# Mutational analysis of an antibody Fv against β-L-arabinobiosidase

## Sequences and site

The target is β-L-arabinobiosidase (HypBA2) from Bifidobacterium longum subsp. longum, represented by this segment: TNVDSASKSTTNVAKDADVTGTTYAEKDTNYPAKNAVDGKTVMESFWGTKGSENKTDTLNIKFKDGKQKIDDIRLYFYQSSSSQTISGYAEPANYKLEYQKDDGTWAPIADQVRTPNYAGANYNRIQFTPVETTTIRVTFTPQAGMAVGVKEIEAYNT

The starting binder is an antibody Fv with these heavy-chain and light-chain variable domains: VH: QVQLVQSGAEVKKPGASVKVSCKAFGYTFTGHYLHWVRQAPGQGLEWVGWINPNSGDTNYAQKFQGRVTMTRDTSISTAYMELSRLRSDDTAVYYCARVRWGYDAFDIWGQGTMVTVSS VL: DIQMTQSPSSVSASVGDRVTIACRASQSISSYLNWYQQRPGKAPQLLIYAASYLQSGVPSRFSGSGSGTDFTLTINSLQPEDFATYYCQQSYYTPWTFGGGTKLEIK

Predicted complex (target, then binder):
Amino acid sequence: TNVDSASKSTTNVAKDADVTGTTYAEKDTNYPAKNAVDGKTVMESFWGTKGSENKTDTLNIKFKDGKQKIDDIRLYFYQSSSSQTISGYAEPANYKLEYQKDDGTWAPIADQVRTPNYAGANYNRIQFTPVETTTIRVTFTPQAGMAVGVKEIEAYNT
Amino acid sequence: QVQLVQSGAEVKKPGASVKVSCKAFGYTFTGHYLHWVRQAPGQGLEWVGWINPNSGDTNYAQKFQGRVTMTRDTSISTAYMELSRLRSDDTAVYYCARVRWGYDAFDIWGQGTMVTVSS
Amino acid sequence: DIQMTQSPSSVSASVGDRVTIACRASQSISSYLNWYQQRPGKAPQLLIYAASYLQSGVPSRFSGSGSGTDFTLTINSLQPEDFATYYCQQSYYTPWTFGGGTKLEIK
């Protein structure tokens, strides 16, 4: 309807989010969690898990403007190539998307349509039944022998 | 109608191999992982592994490493599970199942394929 | 591997009864807990996903609750078609694992 079209937003509500609670950042590199929410999808601006001994690592995204309605998440992975100086990164084998409910507990995001269906090497779009939340988290299972690099995570109400 | 249709029952001798097929209807085959789960007579459900039909990547339960091979043919929307060096305790119904994204739940199951291993 | 402990292993009940089945994970699985119903001779069917959400077409007399390690399936006002075996299953960690099952029988 006309009202629904007028209420849609192109604002990325994850930009500059509070990433406190993210489970890992490489101690000896410049790839902290904040790189995943800085609005940049460039090669050297990513959150990296190289050196993590965790079986999975979780990126925690608390929206700076409080509770938001979202239905569209975009994930951009870093992957190493033969021409790159930063080695050991590939898209994850799996990622799990959750939102925080008002009572502080976590729930999976319902009815996801993923494009591509698996973790794509760079760009991933996940559309879903809208949720209202202050915080999302994404848990990554790396491919064997690799680390996960997240260039950016974006969240929209489309 | 979304469904998974599996090949018919098999009777095998110990040491042989079996290959079970699972054909998908009514959805984009490459868009969902397929899992294989087995059930010995009178017993519970046991996870065997999964295949990503888009890439062909697989993950197998440790118990089956070295004996199971999961493949697919995307041109006919069909997945396969081959189990080798069969033993009598491999006698089971073998199911394929589709994963519902986001929850990793098996929302569509094939009808099952009985594999009987006896001398 | 995550062990899923399901109790009771069997329960005898009458049409109209309320039944509760428990499932406990050996470590936290968040809400990645699914429930399946399996009638004799048939493939399992999804009842509940993400601990508490009913699959399309599942009657409202079925409900699920829990998070973390302790989960419950409840069937209110049993019907004849509900006599089956019920399985919980976690999908948080590979390998995905099932509970041992609960057989629900007519008293």
């Amino acid at each position: 309807t006309n009202v629904d079209s007028a209420s849609k937003s192109t604002t990325n509500v994850a930009k500059d989010a509070d990433v406190t609670g993210t489970t890992y950042a490489e101690k000896d590199t410049n790839y902290p969690a904040k790189n995943a929410v800085d609005g940049k999808t460039v090669m050297e601006s990513f959150w990296g898990t190289k050196g993590s001994e965790n079986k999975t690592d979780t990126l925690n995204i608390k929206f700076k403007d409080g509770k938001q309605k979202i239905d569209d998440i975009r994930l951009y992975f870093y992957q190493s190539s033969s021409s790159q100086t930063i080695s050991g990164y590939a898209e994850p084998a799996n990622y799990k998307l959750e939102y925080q409910k008002d009572d502080g507990t976590w729930a999976p995001i319902a009815d996801q349509v993923r494009t591509p269906n698996y973790a794509g090497a760079n760009y991933n779009r996940i559309q879903f039944t809208p949720v209202e939340t202050t915080t999302i988290r994404v848990t990554f299972t790396p491919q064997a022998g690799m680390a996960v690099g997240v260039k950016e995570i974006e969240a929209y109400n489309t | 109608q979304v469904q998974l249709v599996q090949s018919g029952a098999e009777v095998k001798k110990p040491g042989a191999s079996v290959k079970v097929s699972c054909k998908a209807f009514g959805y984009t085959f490459t868009g969902h992982y397929l899992h294989w789960v087995r059930q010995a007579p009178g017993q519970g459900l046991e996870w065997v592994g999964w295949i990503n039909p888009n890439s062909g990547d697989t993950n197998y339960a440790q118990k089956f490493q070295g004996r199971v091979t999961m493949t697919r043919d995307t041109s006919i929307s069909t997945a396969y599970m081959e189990l080798s060096r069969l033993r009598s305790d491999d006698t089971a119904v073998y199911y394929c199942a589709r994963v519902r994204w986001g929850y990793d739940a098996f929302d569509i199951w094939g009808q099952g394929t009985m594999v009987t291993v006896s001398s | 591997d995550i062990q899923m402990t399901q109790s009771p292993s069997s329960v005898s009940a009458s049409v109209g009864d309320r039944v509760t089945i428990a499932c406990r994970a050996s470590q936290s699985i968040s809400s990645y807990l699914n429930w399946y119903q399996q009638r004799p001779g048939k493939a399992p069917q999804l009842l509940i996903y993400a601990a508490s959400y009913l699959q399309s077409g599942v009657p409202s007399r079925f409900s699920g609750s829990g998070s973390g390690t302790d989960f419950t399936l409840t069937i209110n006002s049993l019907q004849p078609e509900d006599f089956a075996t019920y399985y919980c299953q976690q999908s948080y960690y590979t390998p995905w694992t099932f509970g041992g099952g609960t057989k629900l029988e007519i008293k």

The target surface considered here is a patch of β-strands bordered by loops. The strands carry A93, N94, K96, E98, P108, T139 and T141, and the loops contribute K55, the stretch from I109 to Q112, N117 and Y118. Numbering runs sequentially along each chain shown and follows no antibody convention.

All structures are modeled, and the effects on binding are computed estimates that have not been tested by experiment. Each mutant is built from and compared with the running best. This is initially the starting Fv, which cannot be placed reliably on the target.

## Heavy-chain CDR-H2 and the surrounding loops

Mutant 1 combines heavy-chain N52→F and R100→H. In terms of predicted binding, the pair is neither a gain nor a loss relative to the running best. An aromatic ring enters CDR-H2 and a long, positively charged side chain leaves CDR-H3, but the Fv still has no dependable binding position. Neither mutation is kept.

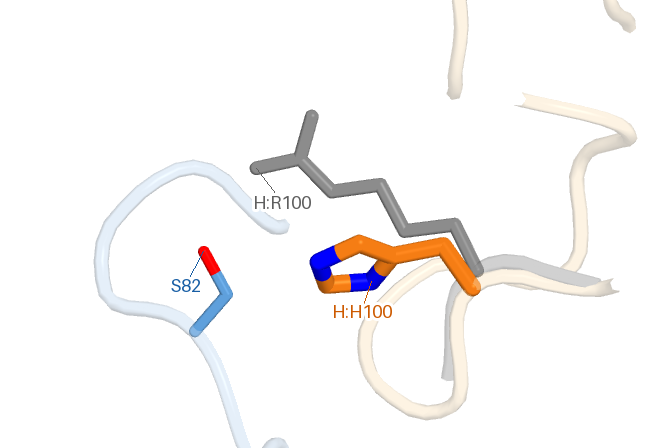
Heavy-chain R100→H near target S82, with the old binder laid onto the new pose, the old side chain in gray, the new one in orange and the target in blue. In every panel, a dashed line is a polar contact in that particular model; some don't hold up in repeat predictions, and the text doesn't count them.

In mutant 2, heavy-chain N54→R with light-chain Y53→S is predicted to render the binder neither more nor less potent. Adding a positive charge to CDR-H2 and removing a ring from CDR-L2 leaves the placement uncertain, so there are no contacts to interpret.

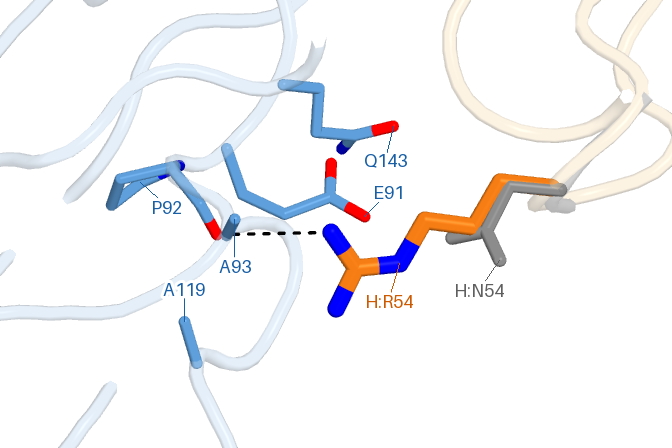
Heavy-chain N54→R with target E91, P92, A93, A119 and Q143, the old binder superimposed on the new pose.

If light-chain S31→T and Y53→S were made, as in mutant 3, binding would be expected to stay just as poor. The extra methyl group in CDR-L1 and the smaller side chain in CDR-L2 yield no well-defined complex. The starting Fv remains the running best.

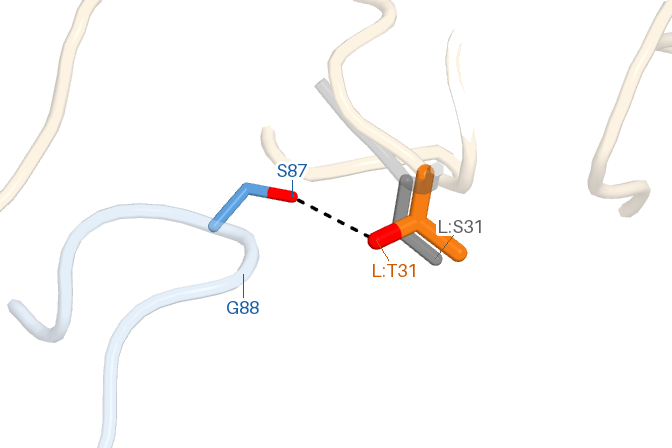
Light-chain S31→T beside target S87 and G88, with the old binder overlaid on the new pose.

## The light-chain loops and their heavy-chain neighbors

Mutant 4 carries heavy-chain N54→D and light-chain Y92→W. In terms of predicted binding, it is a large improvement over the running best. The Fv now adopts a defined position, in which light-chain W92 of CDR-L3 lies against target K96 and T139 and hydrogen-bonds to K96 through its backbone. Heavy-chain D54 only grazes target N117.

A broad indole ring is well suited to covering the hydrocarbon stem of a lysine and the methyl group of a threonine. The tryptophan is therefore the likelier contributor, although this mutant does not separate the two mutations. Both are carried forward.

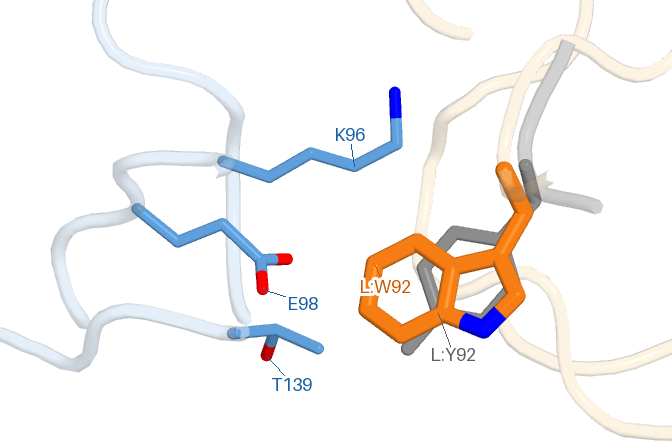
Light-chain Y92→W with target K96, E98 and T139.

In mutant 5, light-chain Q27→E, Y53→R and T94→Y leave the predicted potency of the binder about the same. Light-chain position 27 has no persistent partner before or after. Light-chain R53 trades the tyrosine's faint contact with target Y99 for an equally faint one with A110, and light-chain Y94 brushes target N94 and T141, which the threonine did not engage. Such marginal contacts fit the neutral result, and mutant 4 remains the running best.

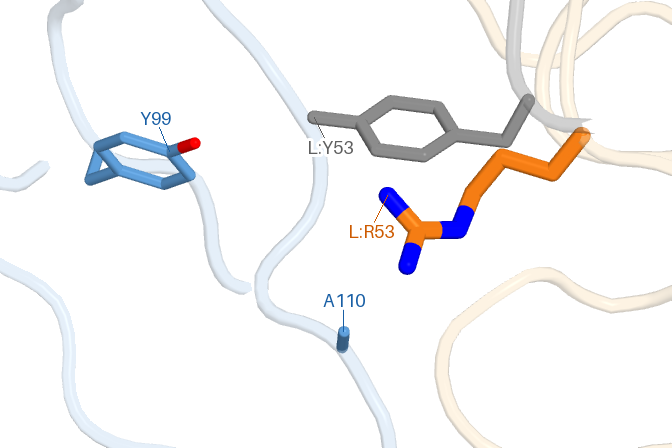
Light-chain Y53→R with target Y99 and A110.

If heavy-chain Y33→I, N52→D, S55→L and D104→E were made along with light-chain S31→W, as in mutant 6, binding would be expected to suffer severely. The Fv loses its defined placement. In the running best, heavy-chain Y33 rests against target Y118, heavy-chain D104 forms a salt bridge with target K96, and light-chain S31 hydrogen-bonds to the backbone of target W106. Heavy-chain N52 only skims target N117 and Y118, and heavy-chain S55 has no regular partner.

Removing the ring, lengthening the acid or replacing a small hydrogen-bonding residue with a bulky one could each be disruptive. Their effects cannot be separated, and nothing is kept.

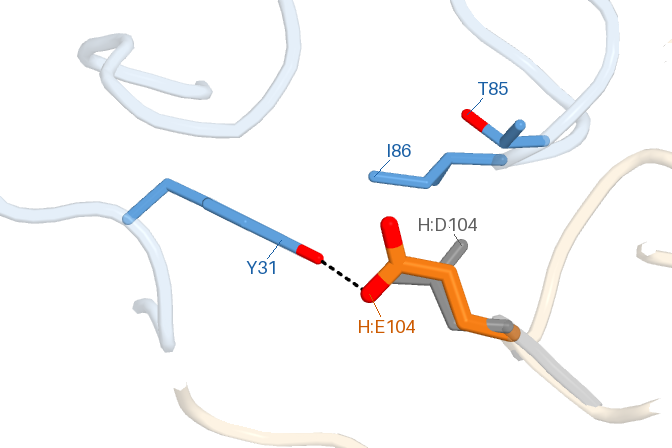
Heavy-chain D104→E with target Y31, T85 and I86, the old binder laid onto the new pose.

Mutant 7 combines heavy-chain D54→Y with light-chain Y53→S and W92→Y. In terms of modeled binding, it is a step backward from the running best. Light-chain Y92 meets target K96 and T139 only lightly and lacks the backbone hydrogen bond, while light-chain S53 gives up the weak contact with target Y99. Heavy-chain Y54 settles against target Y118, but heavy-chain Y33 loses its own contact there. The Fv thus appears to exchange one ring for another at Y118 while loosening its hold on the target strands.

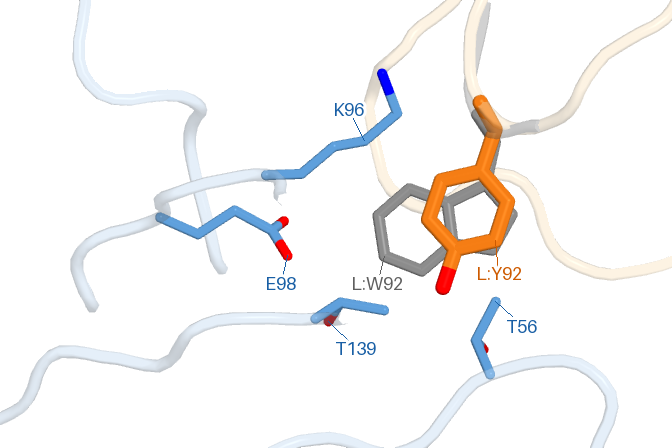
Light-chain W92→Y with target T56, K96, E98 and T139.

In mutant 8, heavy-chain D54→N with light-chain Y53→R and W92→Y is predicted to render the binder far less potent. No reliable complex remains. This is simply the starting Fv with light-chain R53, so that arginine alone seems unable to replace what mutant 4 introduced, including the tryptophan's packing over target K96 and T139.

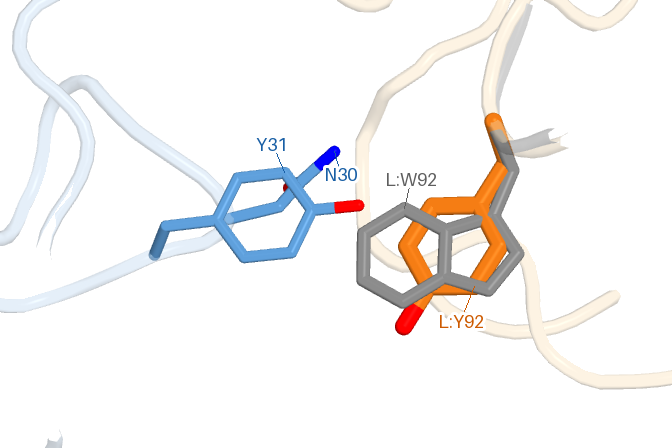
Light-chain W92→Y near target N30 and Y31, with the old binder superimposed on the new pose.

If only light-chain Y53→S and W92→Y were made, as in mutant 9, predicted binding would be heavily compromised. The placement again becomes uncertain, even with heavy-chain D54 present. Because light-chain Y53 has only a marginal contact, loss of the tryptophan is the more plausible cause. Mutant 7 differs from this one only by heavy-chain Y54 and loses less, which suggests that a ring against target Y118 partly compensates. Mutant 4 is still the running best.

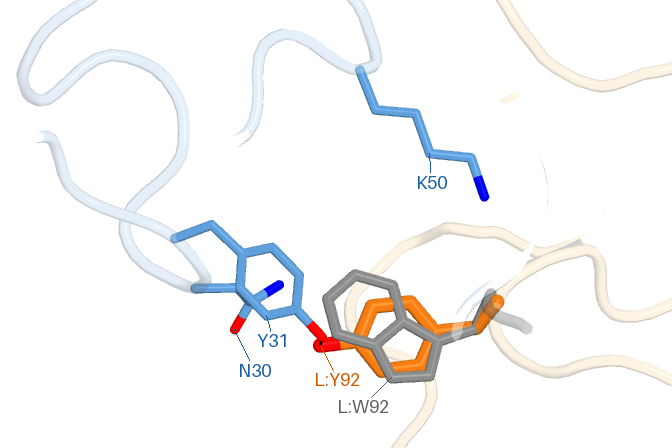
Light-chain W92→Y with target N30, Y31 and K50, the old binder overlaid on the new pose.

## Light-chain CDR-L3 and the adjoining loops

Mutant 10 joins heavy-chain D54→N to light-chain Q27→E, Y53→R, T94→Y and W96→Y. In terms of predicted binding, the set is an improvement over the running best, and all five mutations are carried forward. Heavy-chain N54 lies against target Y118 and hydrogen-bonds to it, whereas the aspartate only grazed target N117. Light-chain Y94 and Y96 replace residues without lasting contacts, and both hydrogen-bond to target N94, with the former also covering target T141. Light-chain R53 forms a salt bridge with target D111, and light-chain E27 just reaches target K55. The unchanged heavy-chain Y103 gains contact with target P108 and a hydrogen bond to the I109 backbone.

Three of these mutations were neutral together in mutant 5. Heavy-chain N54, light-chain Y96 or both therefore make the difference, perhaps by seating the Fv so that the other polar groups reach their partners.

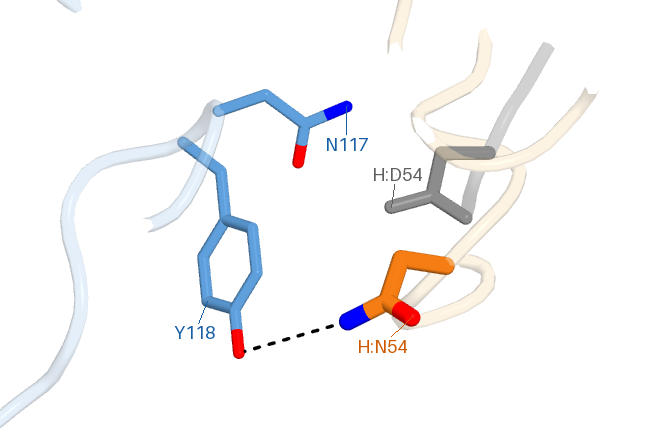
Heavy-chain D54→N with target N117 and Y118.

In mutant 11, heavy-chain R100→P with light-chain Y96→W probably renders the binder less potent, though this prediction is uncertain. Light-chain W96 lacks the tyrosine hydroxyl and loses the hydrogen bond to target N94. Heavy-chain P100 drops a weak contact with target D111 and may constrain CDR-H3. Elsewhere, heavy-chain G31 loses its backbone hydrogen bond to target N117, and heavy-chain N54 disengages from target Y118, suggesting a wider shift. Neither mutation is kept.

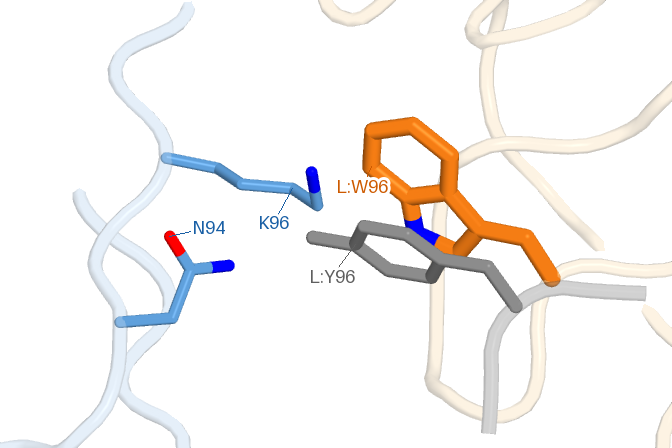
Light-chain Y96→W with target N94 and K96.

## Heavy-chain CDR-H3 and CDR-H1

If heavy-chain G102→L were made alone, as in mutant 12, binding would be expected to fall sharply. The glycine sits just within reach of target K96, Q112 and R114, and with leucine the Fv has no trustworthy placement. A bulky hydrophobic side chain probably fits poorly among these polar and charged groups. Mutant 10 remains the running best.

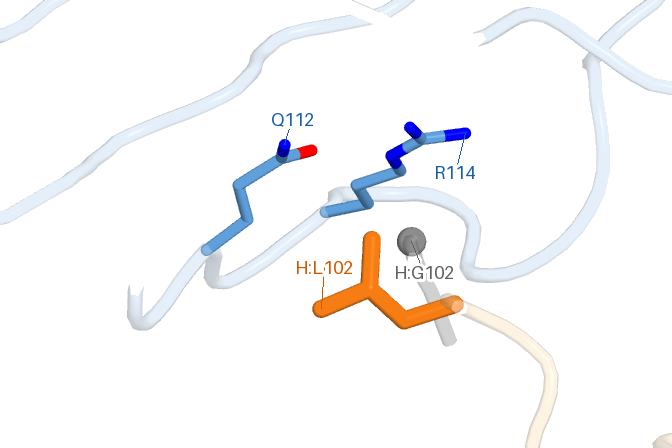
Heavy-chain G102→L with target Q112 and R114.

Mutant 13 carries heavy-chain H32→Y, V99→I and W101→H. In terms of computed binding, it is a large advance over the running best, and all three mutations are kept. Heavy-chain Y32 rests against target N117, which the histidine only skimmed. Heavy-chain H101 retains the tryptophan's packing with target N117 and Y118 but no longer covers R114. Heavy-chain position 99 has no lasting contact with either side chain.

Heavy-chain Y103 also comes to lie against target Q112 and hydrogen-bonds to its backbone. The smaller ring at heavy-chain 101 may let CDR-H3 approach more closely, but no mutation is isolated as the cause.

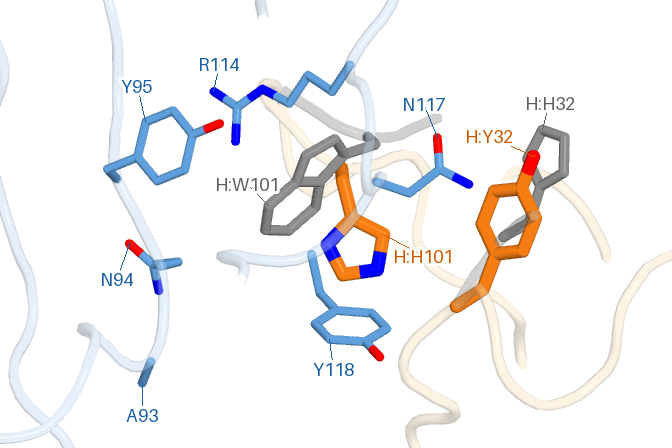
Heavy-chain W101→H and H32→Y with target A93, N94, Y95, R114, N117 and Y118.

In mutant 14, heavy-chain G102→D is predicted to render the binder neither more nor less potent. The aspartate lies against target Q112, replacing the glycine's glancing contacts. Heavy-chain Y33, N52 and D57 gain packing with target A93, Y118 and Q143, respectively. However, heavy-chain Y33 loses its hydrogen bond to the target A93 backbone, and heavy-chain N54 releases target Y118.

Gains and losses appear to cancel, and the glycine is retained. Aspartate may suit these polar surroundings better than leucine, although the two are tested in different backgrounds.

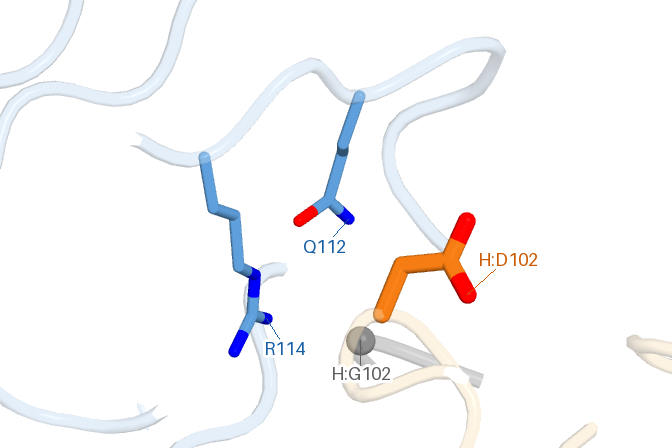
Heavy-chain G102→D with target Q112 and R114.

## The complete interface

The best design overall is mutant 13, which has a confidently modeled interface and is predicted to bind far better than the starting Fv. It carries heavy-chain H32→Y, V99→I and W101→H, and light-chain Q27→E, Y53→R, Y92→W, T94→Y and W96→Y.

Its sequence is: VH: QVQLVQSGAEVKKPGASVKVSCKAFGYTFTGYYLHWVRQAPGQGLEWVGWINPNSGDTNYAQKFQGRVTMTRDTSISTAYMELSRLRSDDTAVYYCARIRHGYDAFDIWGQGTMVTVSS VL: DIQMTQSPSSVSASVGDRVTIACRASESISSYLNWYQQRPGKAPQLLIYAASRLQSGVPSRFSGSGSGTDFTLTINSLQPEDFATYYCQQSWYYPYTFGGGTKLEIK

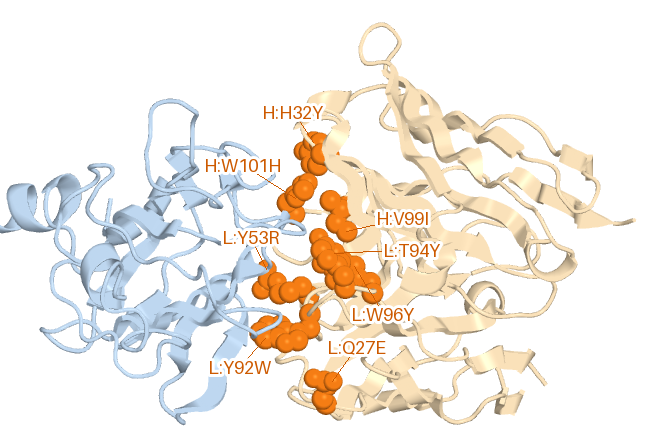
The whole final complex, with the target in pale blue, the binder in pale orange and the side chains that differ from the start as orange spheres.

The predictions favor a binder that surrounds target K96 with aromatic surface and polar partners. Light-chain W92 and Y32 supply the rings, the light-chain backbone at 91 and 92 supplies hydrogen bonds, and heavy-chain D104 supplies the opposite charge. Around this center, the favored design has light-chain S30 bonding to target E98, a tyrosine at light-chain 94 reaching target N94 and T141, and a positive charge at light-chain 53 facing target D111. Tyrosine is tentatively preferred at light-chain 96, although its hydrogen bond is not among the final contacts.

At target N117 and Y118, the predictions favor rings at heavy-chain 32, 33 and 101, supported by a neutral amide at heavy-chain 54. Heavy-chain Y103 adds hydrogen bonds to the target backbone at I109, D111 and Q112.

The models argue against leucine at heavy-chain 102, where glycine or aspartate is accommodated. They also argue against tyrosine in place of light-chain W92, a change present in several losing mutants, and against altering heavy-chain Y33, heavy-chain D104 and light-chain S31 together. Most of these preferences come from combined mutations and are expected to depend on the surrounding residues.